# Nanobody substitutions against a bacterial FeS cluster biogenesis domain-containing protein

Target sequence: MNLFEITDEAKNQIEKLLKKNPGKYAVSLAVNGGGCAGFKYEWGFADTKESIAGGDHIEDWQTGRFVVDEVSMMYIAGTKIDFVEETFGSQFEISNPNSKASCGCGESFGV

Starting nanobody (the binder), numbered sequentially like the target: EVQLVESGGGVVQPGGSLRLSCVASRIDNFDGPVAWYRQTPGNQRDWLATIMSDGATYYADSVKGRFTVSRDNAKNTVYLQMNSLRPEDTALYYCRDGTYFYWGQGTLVTVSS

This is the structural model for those sequences.
């Protein structure tokens, strides 16, 4: 059962990031309190399978892997994770279905 | 390379206190969530506490009220204050960065009479 939605576009971008970084096992997302909309999203990597703890959430679709630590899942549950390409750039976009938009400041993960 | 180093472990009697420290080797990536775990032989690491960059804290039920996590961003250090220690708290204690999933090597806490 998925606690959040992750779009095909976001999965494709995660796959590209892992291909460009072959020493990394998974793409990660962390959430801090604070920031301009009350949250700050930080994208990163887990280097190895062994770095993942039993309470962490992992999505593994064979060609890509995405991990979120146990506590950050409290903030990510119910969201939609997308990757958007626009005229002035491309970025991951995280939205809450109960909200029209998030600030998104500093949350994009560029390539 | 980023390395996390735990310290402050030792031998203490039941009811005693210890303060653990977690220090990062690189300054610019230690402002996200940091969590403390513990592990006994033959078991998976158990989550204990997490502190977010804005100071929000979360605790497992097993340690709530006895353990306090805090951070000093100027020193790139996260602390775990452990009070009212019990023999079942005997374990290897680890910190982990929740953005990049870096682990320390652990610091041993032994609670015994």
């Amino acid at each position: 059962m998925n606690l959040f939605e992750i779009t095909d576009e976001a999965k494709n971008q995660i796959e590209k990031l892992l291909k460009k970084n072959p020493g990394k096992y998974a793409v990660s997302l962390a959430v801090n309190g604070g920031g301009c909309a009350g949250f700050k999203y930080e994208w990163g990597f887990a280097d190895t399978k062994e770095s993942i703890a039993g309470g962490d959430h992992i999505e593994d679709w064979q060609t890509g892997r995405f991990v979120v630590d146990e506590v950050s899942m409290m903030y990510i549950a119910g969201t939609k994770i997308d990757f958007v390409e626009e005229t002035f750039g491309s970025q991951f976009e995280i939205s809450n279905p109960n909200s029209k938009a998030s600030c998104g400041c500093g949350e994009s993960f560029g390539v | 390379e980023v390395q996390l180093v735990e310290s402050g472990g030792g031998v203490v009697q039941p009811g005693g206190s210890l303060r653990l420290s977690c220090v990062a080797s690189r300054i610019d990536n230690f402002d996200g969530p940091v969590a403390w775990y513990r592990q006994t032989p033959g078991n998976q690491r158990d989550w204990l506490a997490t502190i977010m960059s804005d100071g929000a804290t979360y605790y497992a039920d097993s340690v709530k009220g006895r353990f306090t996590v805090s951070r000093d961003n100027a020193k790139n250090t996260v602390y775990l204050q452990m009070n009212s220690l019990r023999p079942e708290d005997t374990a290897l204690y680890y910190c982990r960065d929740g953005t990049y999933f870096y682990w320390g090597q652990g610091t041993l806490v032994t609670v015994s009479s």

All structures and binding outcomes here are computational predictions, not assay results.

## T99S

When T99S was introduced into CDR3, the predicted verdict was a large impairment. Binder T99 had rested against target E42 and hydrogen-bonded to it, while its backbone bonded to target S28. The mutant could not be placed reliably on the target. Serine keeps the hydroxyl but lacks the methyl group, suggesting that threonine's branched shape mattered beside these strands.

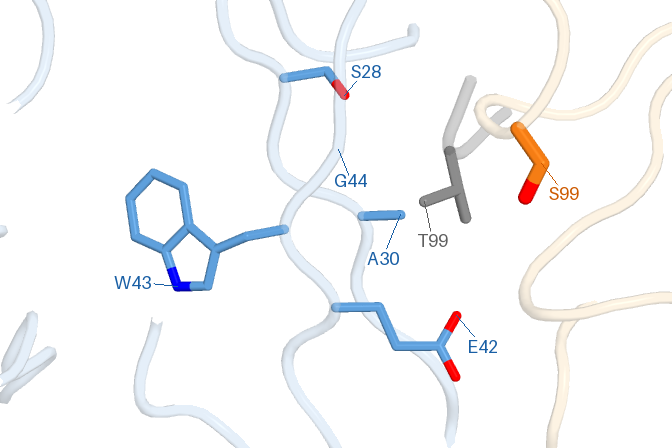
T99S overlaid on the parent's pose near target S28, A30 and E42, with the old side chain gray, the new one orange and target residues blue. The close-ups each come from a single predicted structure, whose polar contacts are dashed; only those that persist from model to model count as bonds in the text.

## T99N/F101N

The T99N/F101N mutant was predicted to bind far more loosely than the parent. Binder F101, also in CDR3, had been nestled among target S28, A46, S51, I52, D56, V67 and D69. Asparagine is small and polar, probably a poor filler for this partly hydrophobic pocket. No dependable binding mode emerged, and the two substitutions' effects could not be separated.

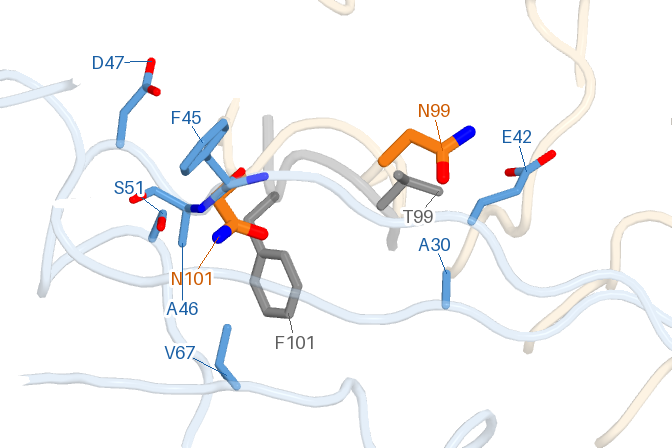
T99N/F101N overlaid on the parent's pose near target E42, A46, S51 and V67.

## R96I/F101Y

With R96I/F101Y, predicted affinity fell far below the parent's. Binder R96, at the base of CDR3, had formed a salt bridge with target D56 and a hydrogen bond to the backbone of target S51. Isoleucine can make neither, while tyrosine keeps the ring at 101. That pointed toward R96I, although the pose was too uncertain to confirm it.

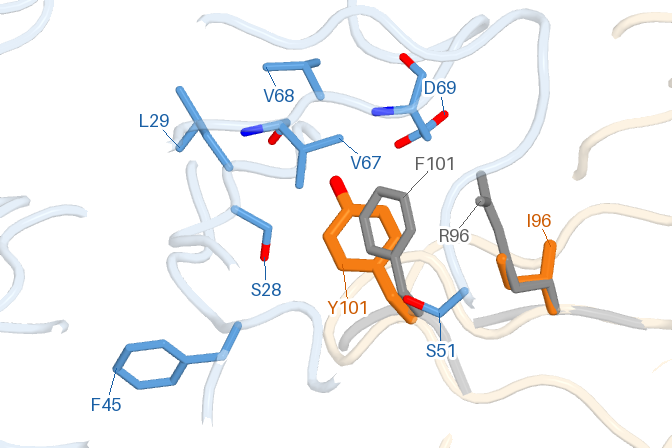
R96I/F101Y overlaid on the parent's pose near target S28, S51, V67 and D69.

## G98N/Y100N

Introducing G98N/Y100N into CDR3 impaired predicted binding. Binder G98 had only grazed target A30 and D69, whereas Y100 had lain against target G44. A glycine leaves a strand's surface open to a flat ring, so losing the tyrosine was a plausible cost. The mutant had no well-defined placement, and neither substitution was isolated.

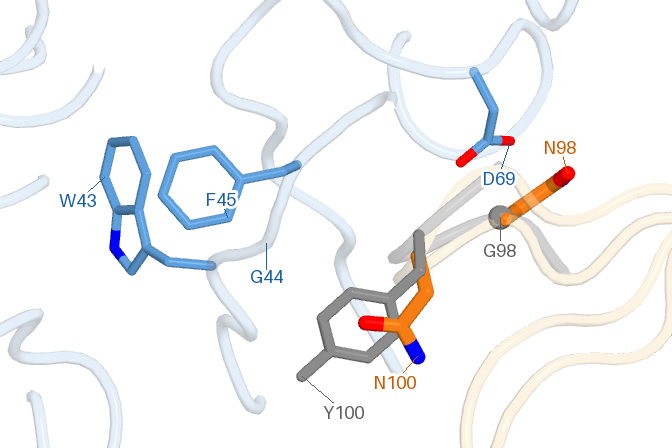
G98N/Y100N overlaid on the parent's pose near target W43, G44, F45 and D69.

## D31Y/D54S

The D31Y/D54S mutant was computed to be a much looser binder than the parent. Binder D31 in CDR1 had sat near the like charge of target E42, and binder D54 in CDR2 had touched target G33. Removing a repulsion might have been expected to help, but the mutant found no convincing pose. The old contacts did not explain the size of the loss.

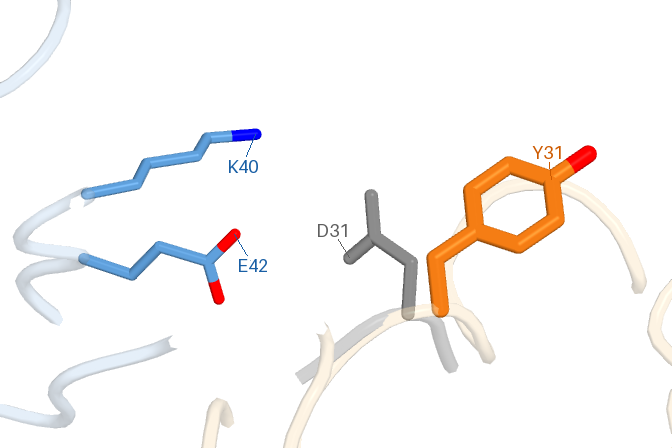
D31Y overlaid on the parent's pose near target K40 and E42.

## R96N

Under R96N, predicted affinity was greatly diminished versus the parent, and the complex could not be modelled with confidence. Asparagine can donate hydrogen bonds, but it is short and neutral. This single substitution suggested that the binder needed arginine's reach and charge to engage target D56 and the S51 backbone.

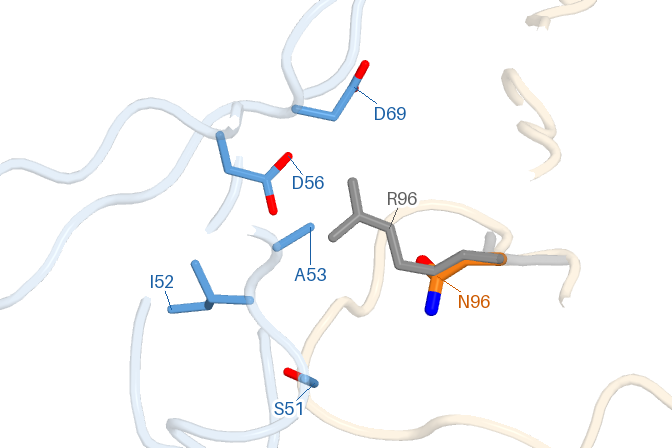
R96N overlaid on the parent's pose near target S51, A53 and D56.

## T99I

When T99I was introduced, the predicted verdict was a large improvement, and this mutant became the parent. Binder I99 gave up the hydrogen bond to target E42 but still leaned on that residue and kept its backbone bond to target S28. Elsewhere, binder M52 gained contact with target V31, while binder P33 lost target A30 and binder F101 lost target I52.

The hydroxyl was therefore dispensable. Isoleucine shares threonine's beta branch, which serine and asparagine lack. That shape probably suited an extended backbone, with the extra carbon improving the fit against E42.

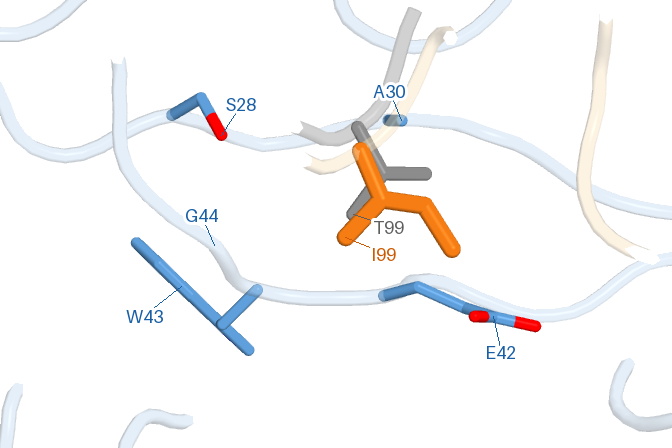
T99I beside target S28, A30, E42 and G44.

## R96Y

R96Y was predicted to leave the binder far looser than the new parent, with no trustworthy pose. Tyrosine offers bulk and a hydroxyl, but cannot form a salt bridge with target D56. As with asparagine, the missing positive charge was a likely cause.

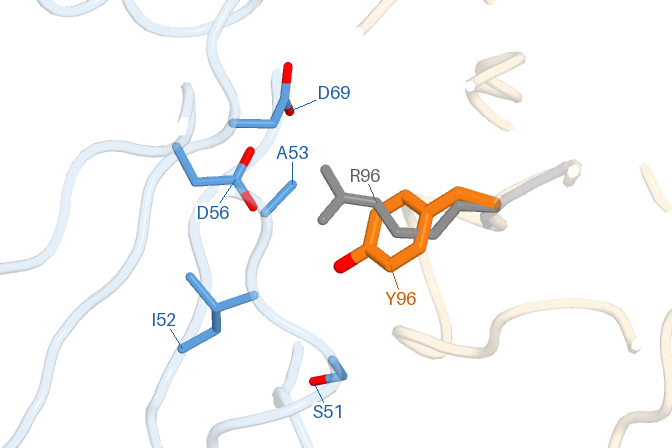
R96Y overlaid on the parent's pose near target S51, D56 and D69.

## A56K/F101Y

With A56K/F101Y, predicted affinity improved over the parent, and both substitutions were carried forward. Binder A56 in CDR2 had made no consistent contact, whereas the longer lysine reached the backbone of target G38 and hydrogen-bonded to it. Binder Y101 stayed among target S28, A46, S51 and V67, and exchanged simple contact with target D69 for a hydrogen bond to its backbone.

Either new bond could have contributed. The pocket's acceptance of tyrosine also made R96I the likelier cause of the earlier R96I/F101Y loss.

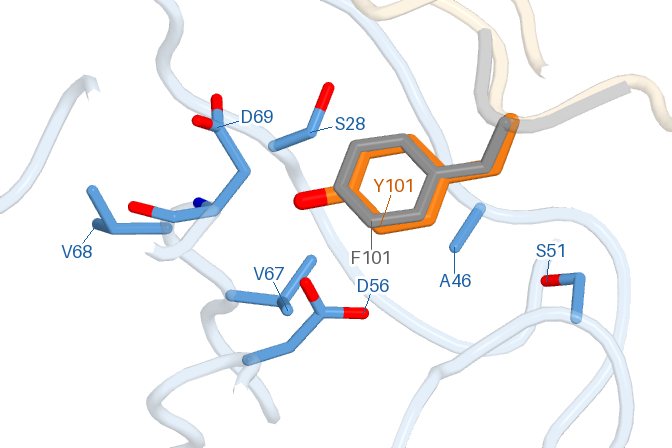
F101Y among target S28, A46, S51, V67 and D69.

## M52L/R96S

Introducing M52L/R96S severely impaired predicted binding. Binder M52 in CDR2 had stretched along target V31, N32 and G33, a path that branched leucine may follow less easily. The mutant's placement was unresolved, and since serine again removed the charge facing target D56, little could be concluded about leucine itself.

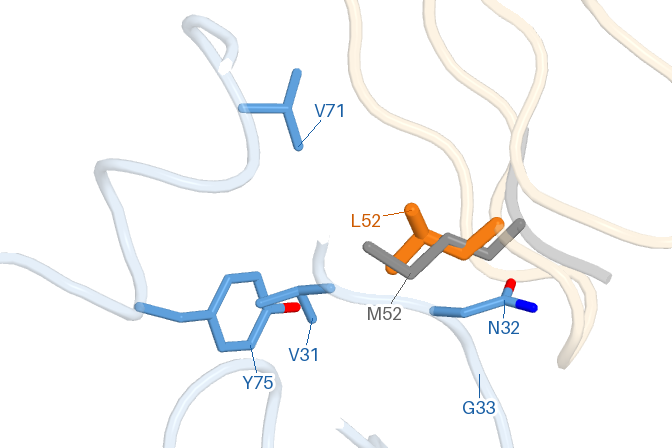
M52L overlaid on the parent's pose near target V31, N32, G33 and Y75.

## D31L/T50N

The D31L/T50N mutant was predicted to bind about as well as the parent and was not kept. The backbone of binder D31 had by now been bonding to target N32, while L31 made no lasting contact. In CDR2, binder N50 touched target V71 just as threonine had. Both positions seemed to have some latitude, unless opposing effects cancelled.

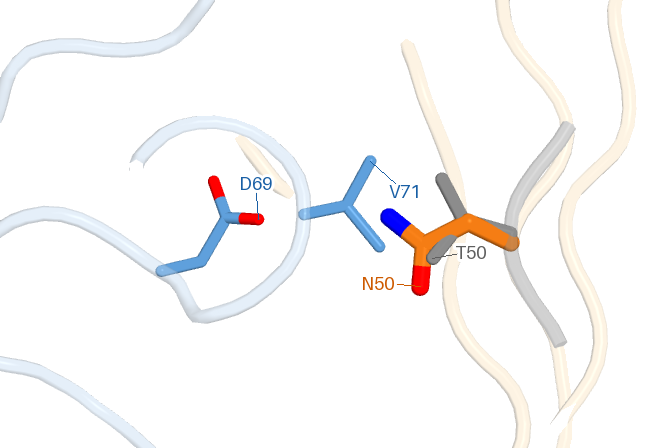
T50N beside target D69 and V71.

## M52R/Y58G

Under M52R/Y58G, predicted affinity dropped sharply from the parent's. Binder R52 held on to target N32 but lost V31 and G33. Binder Y58 in CDR2 had covered V71 and M74 on a target helix and hydrogen-bonded to target Y75, and glycine preserved none of this. The bond from binder K56 to target G38 also disappeared. Uncovering the hydrophobic helix face and putting a charge beside it could both have been costly.

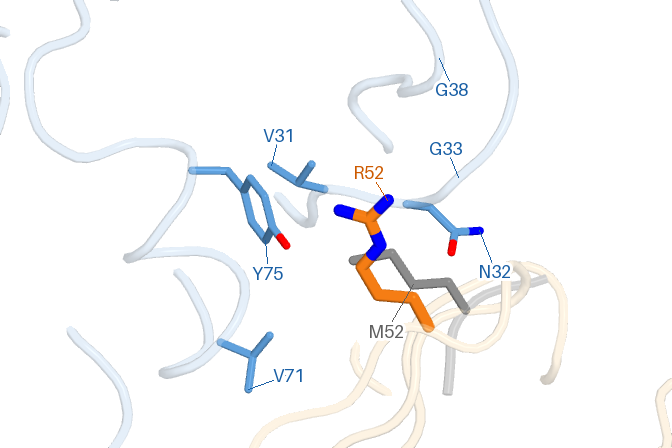
M52R near target V31, N32, G33 and Y75.

## Y100L/Y101H

When Y100L/Y101H was introduced, the predicted verdict was a large impairment. Binder L100 left target G44 and only brushed F45. The smaller H101 ring kept target S28, A46 and V67, but lost S51 and the bond to the D69 backbone. Binder I99 also lost a backbone hydrogen bond that it had been making with target F45.

Binder framework residues Q44 and R45 gained contacts with target G54, evidently without compensating. The pattern suggested that the two tyrosines together had helped seat CDR3 along the target's strand.

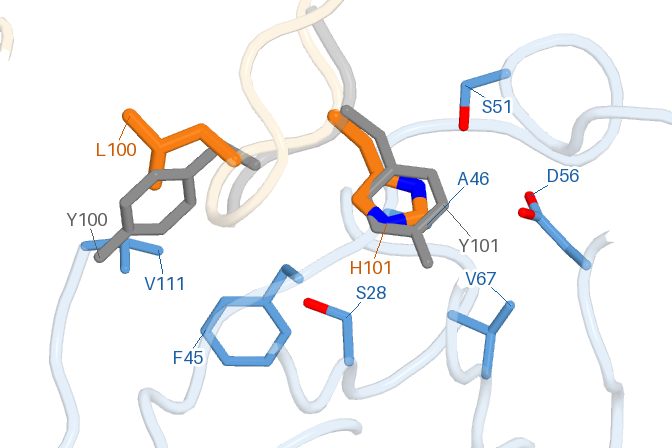
Y100L/Y101H near target S28, F45, A46, S51 and V67.

## G32S/K56N

The G32S/K56N mutant was computed to be on par with the parent, which stayed in place. Binder residue 32 in CDR1 remained marginal, skimming target N32 and no longer E42. Binder N56 lost the bond to target G38, binder M52 lost target G33, and binder E1 came near the like charge of target D47. The lysine's bond thus appeared dispensable, hinting that F101Y had supplied more of the earlier gain.

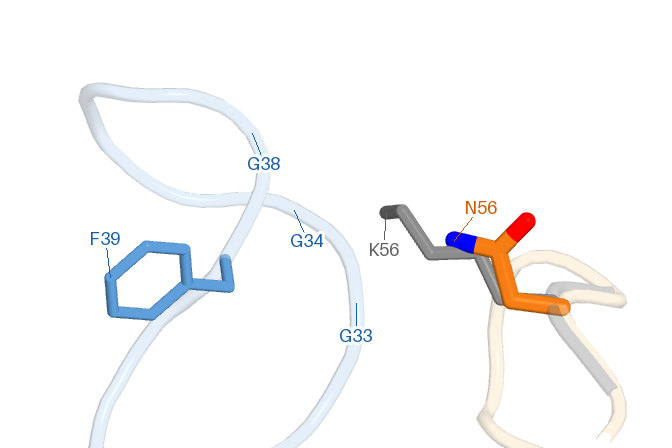
K56N near target G33, G34, G38 and F39.

## R96I/Y101I

With R96I/Y101I, predicted affinity was far below the parent's, and no credible complex formed. The mutant removed both the binder's salt bridge to target D56 and the ring that bonded to the target D69 backbone. Replacing R96 alone had already been highly damaging, so the effect of isoleucine at 101 remained unknown.

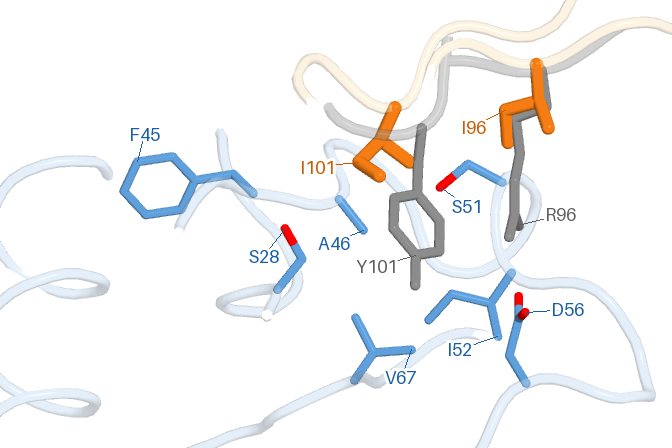
R96I/Y101I overlaid on the parent's pose near target S28, S51, D56 and V67.

## M52N/I99W

Introducing M52N/I99W greatly weakened predicted binding and left the pose undetermined. Binder I99 had lain against target E42 with backbone bonds to target S28 and F45. Tryptophan is much larger and lacks the beta branch, so it may have disrupted that close pairing. Asparagine also shortened the binder side chain that had run along target V31 to G33, and either substitution could have been responsible.

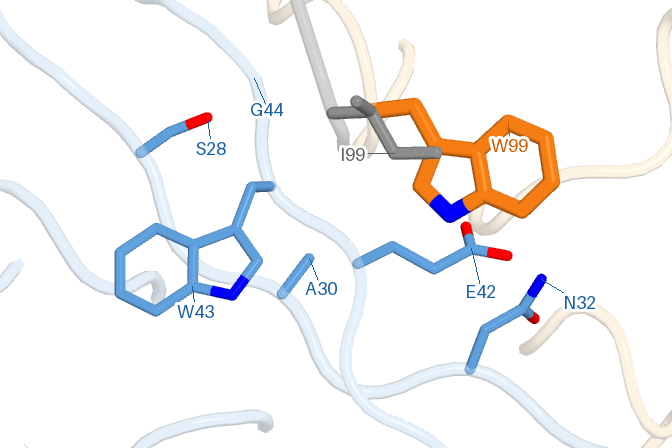
I99W overlaid on the parent's pose near target S28, A30, E42 and G44.

## Y58F/G98N

The Y58F/G98N mutant was predicted to bind more tightly than the parent and replaced it. Binder F58 lost the hydrogen bond to target Y75 but lay against V71, M74 and Y75, suggesting that this helix needed the ring more than the hydroxyl. Binder N98 made fuller contact with target D69 than glycine had. Neither substitution could be credited alone, but the result made Y100N the likelier liability in G98N/Y100N.

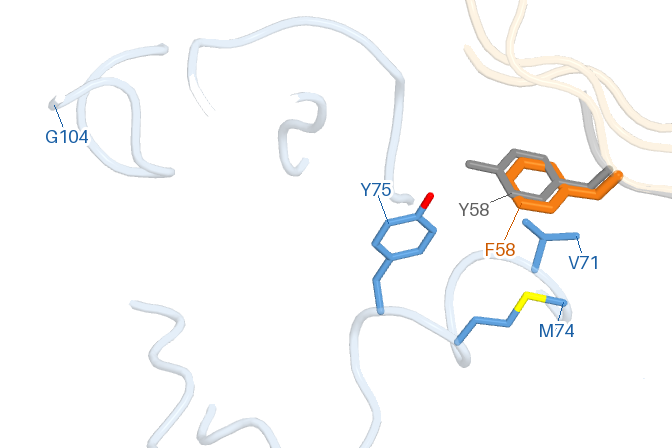
Y58F beside target V71, M74 and Y75.

## The best design

The overall best design carried A56K/Y58F/G98N/T99I/F101Y. It was predicted to bind far better than the starting nanobody, with a confidently modelled interface.

Final sequence: EVQLVESGGGVVQPGGSLRLSCVASRIDNFDGPVAWYRQTPGNQRDWLATIMSDGKTFYADSVKGRFTVSRDNAKNTVYLQMNSLRPEDTALYYCRDNIYYYWGQGTLVTVSS

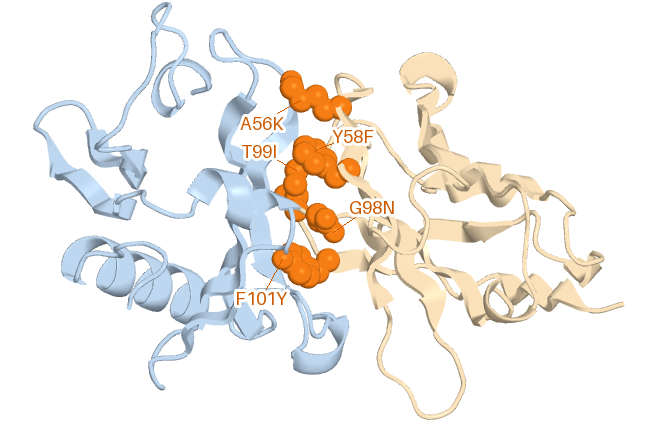
The whole final complex, with the target pale blue, the binder pale orange and side chains that differ from the start as orange spheres.

## What the predictions favor against this target

The predictions placed most weight on CDR3. They favored arginine at binder 96, facing target D56 and the S51 backbone, and every mutant that replaced it fared far worse. At binder 99 they favored a beta-branched side chain, preferably isoleucine, against target E42, with the backbone bonded to target S28 and F45. Binder 100 appeared to want a flat ring over target G44. Binder 101 was best served by a six-membered ring in the pocket around target S28, A46, S51 and V67, where tyrosine could also bond to the D69 backbone.

In CDR2, the predictions favored an aromatic ring at binder 58 against target V71, M74 and Y75. They also supported keeping methionine at binder 52 along target V31 to G33, although it was never changed alone. Binder positions 31, 32, 50 and 56 tolerated some substitutions, and 98 accepted asparagine. Framework residues Y37, W47 and W103 touched the target but were untested.

The clearest things to avoid were a neutral residue at binder 96 and serine at 99. Paired substitutions also argued against tryptophan at 99 and against removing the six-membered rings at 58, 100 or 101. Side-chain hydrogen bonds to target E42 and Y75 could be given up in the predictions, provided close nonpolar contact remained.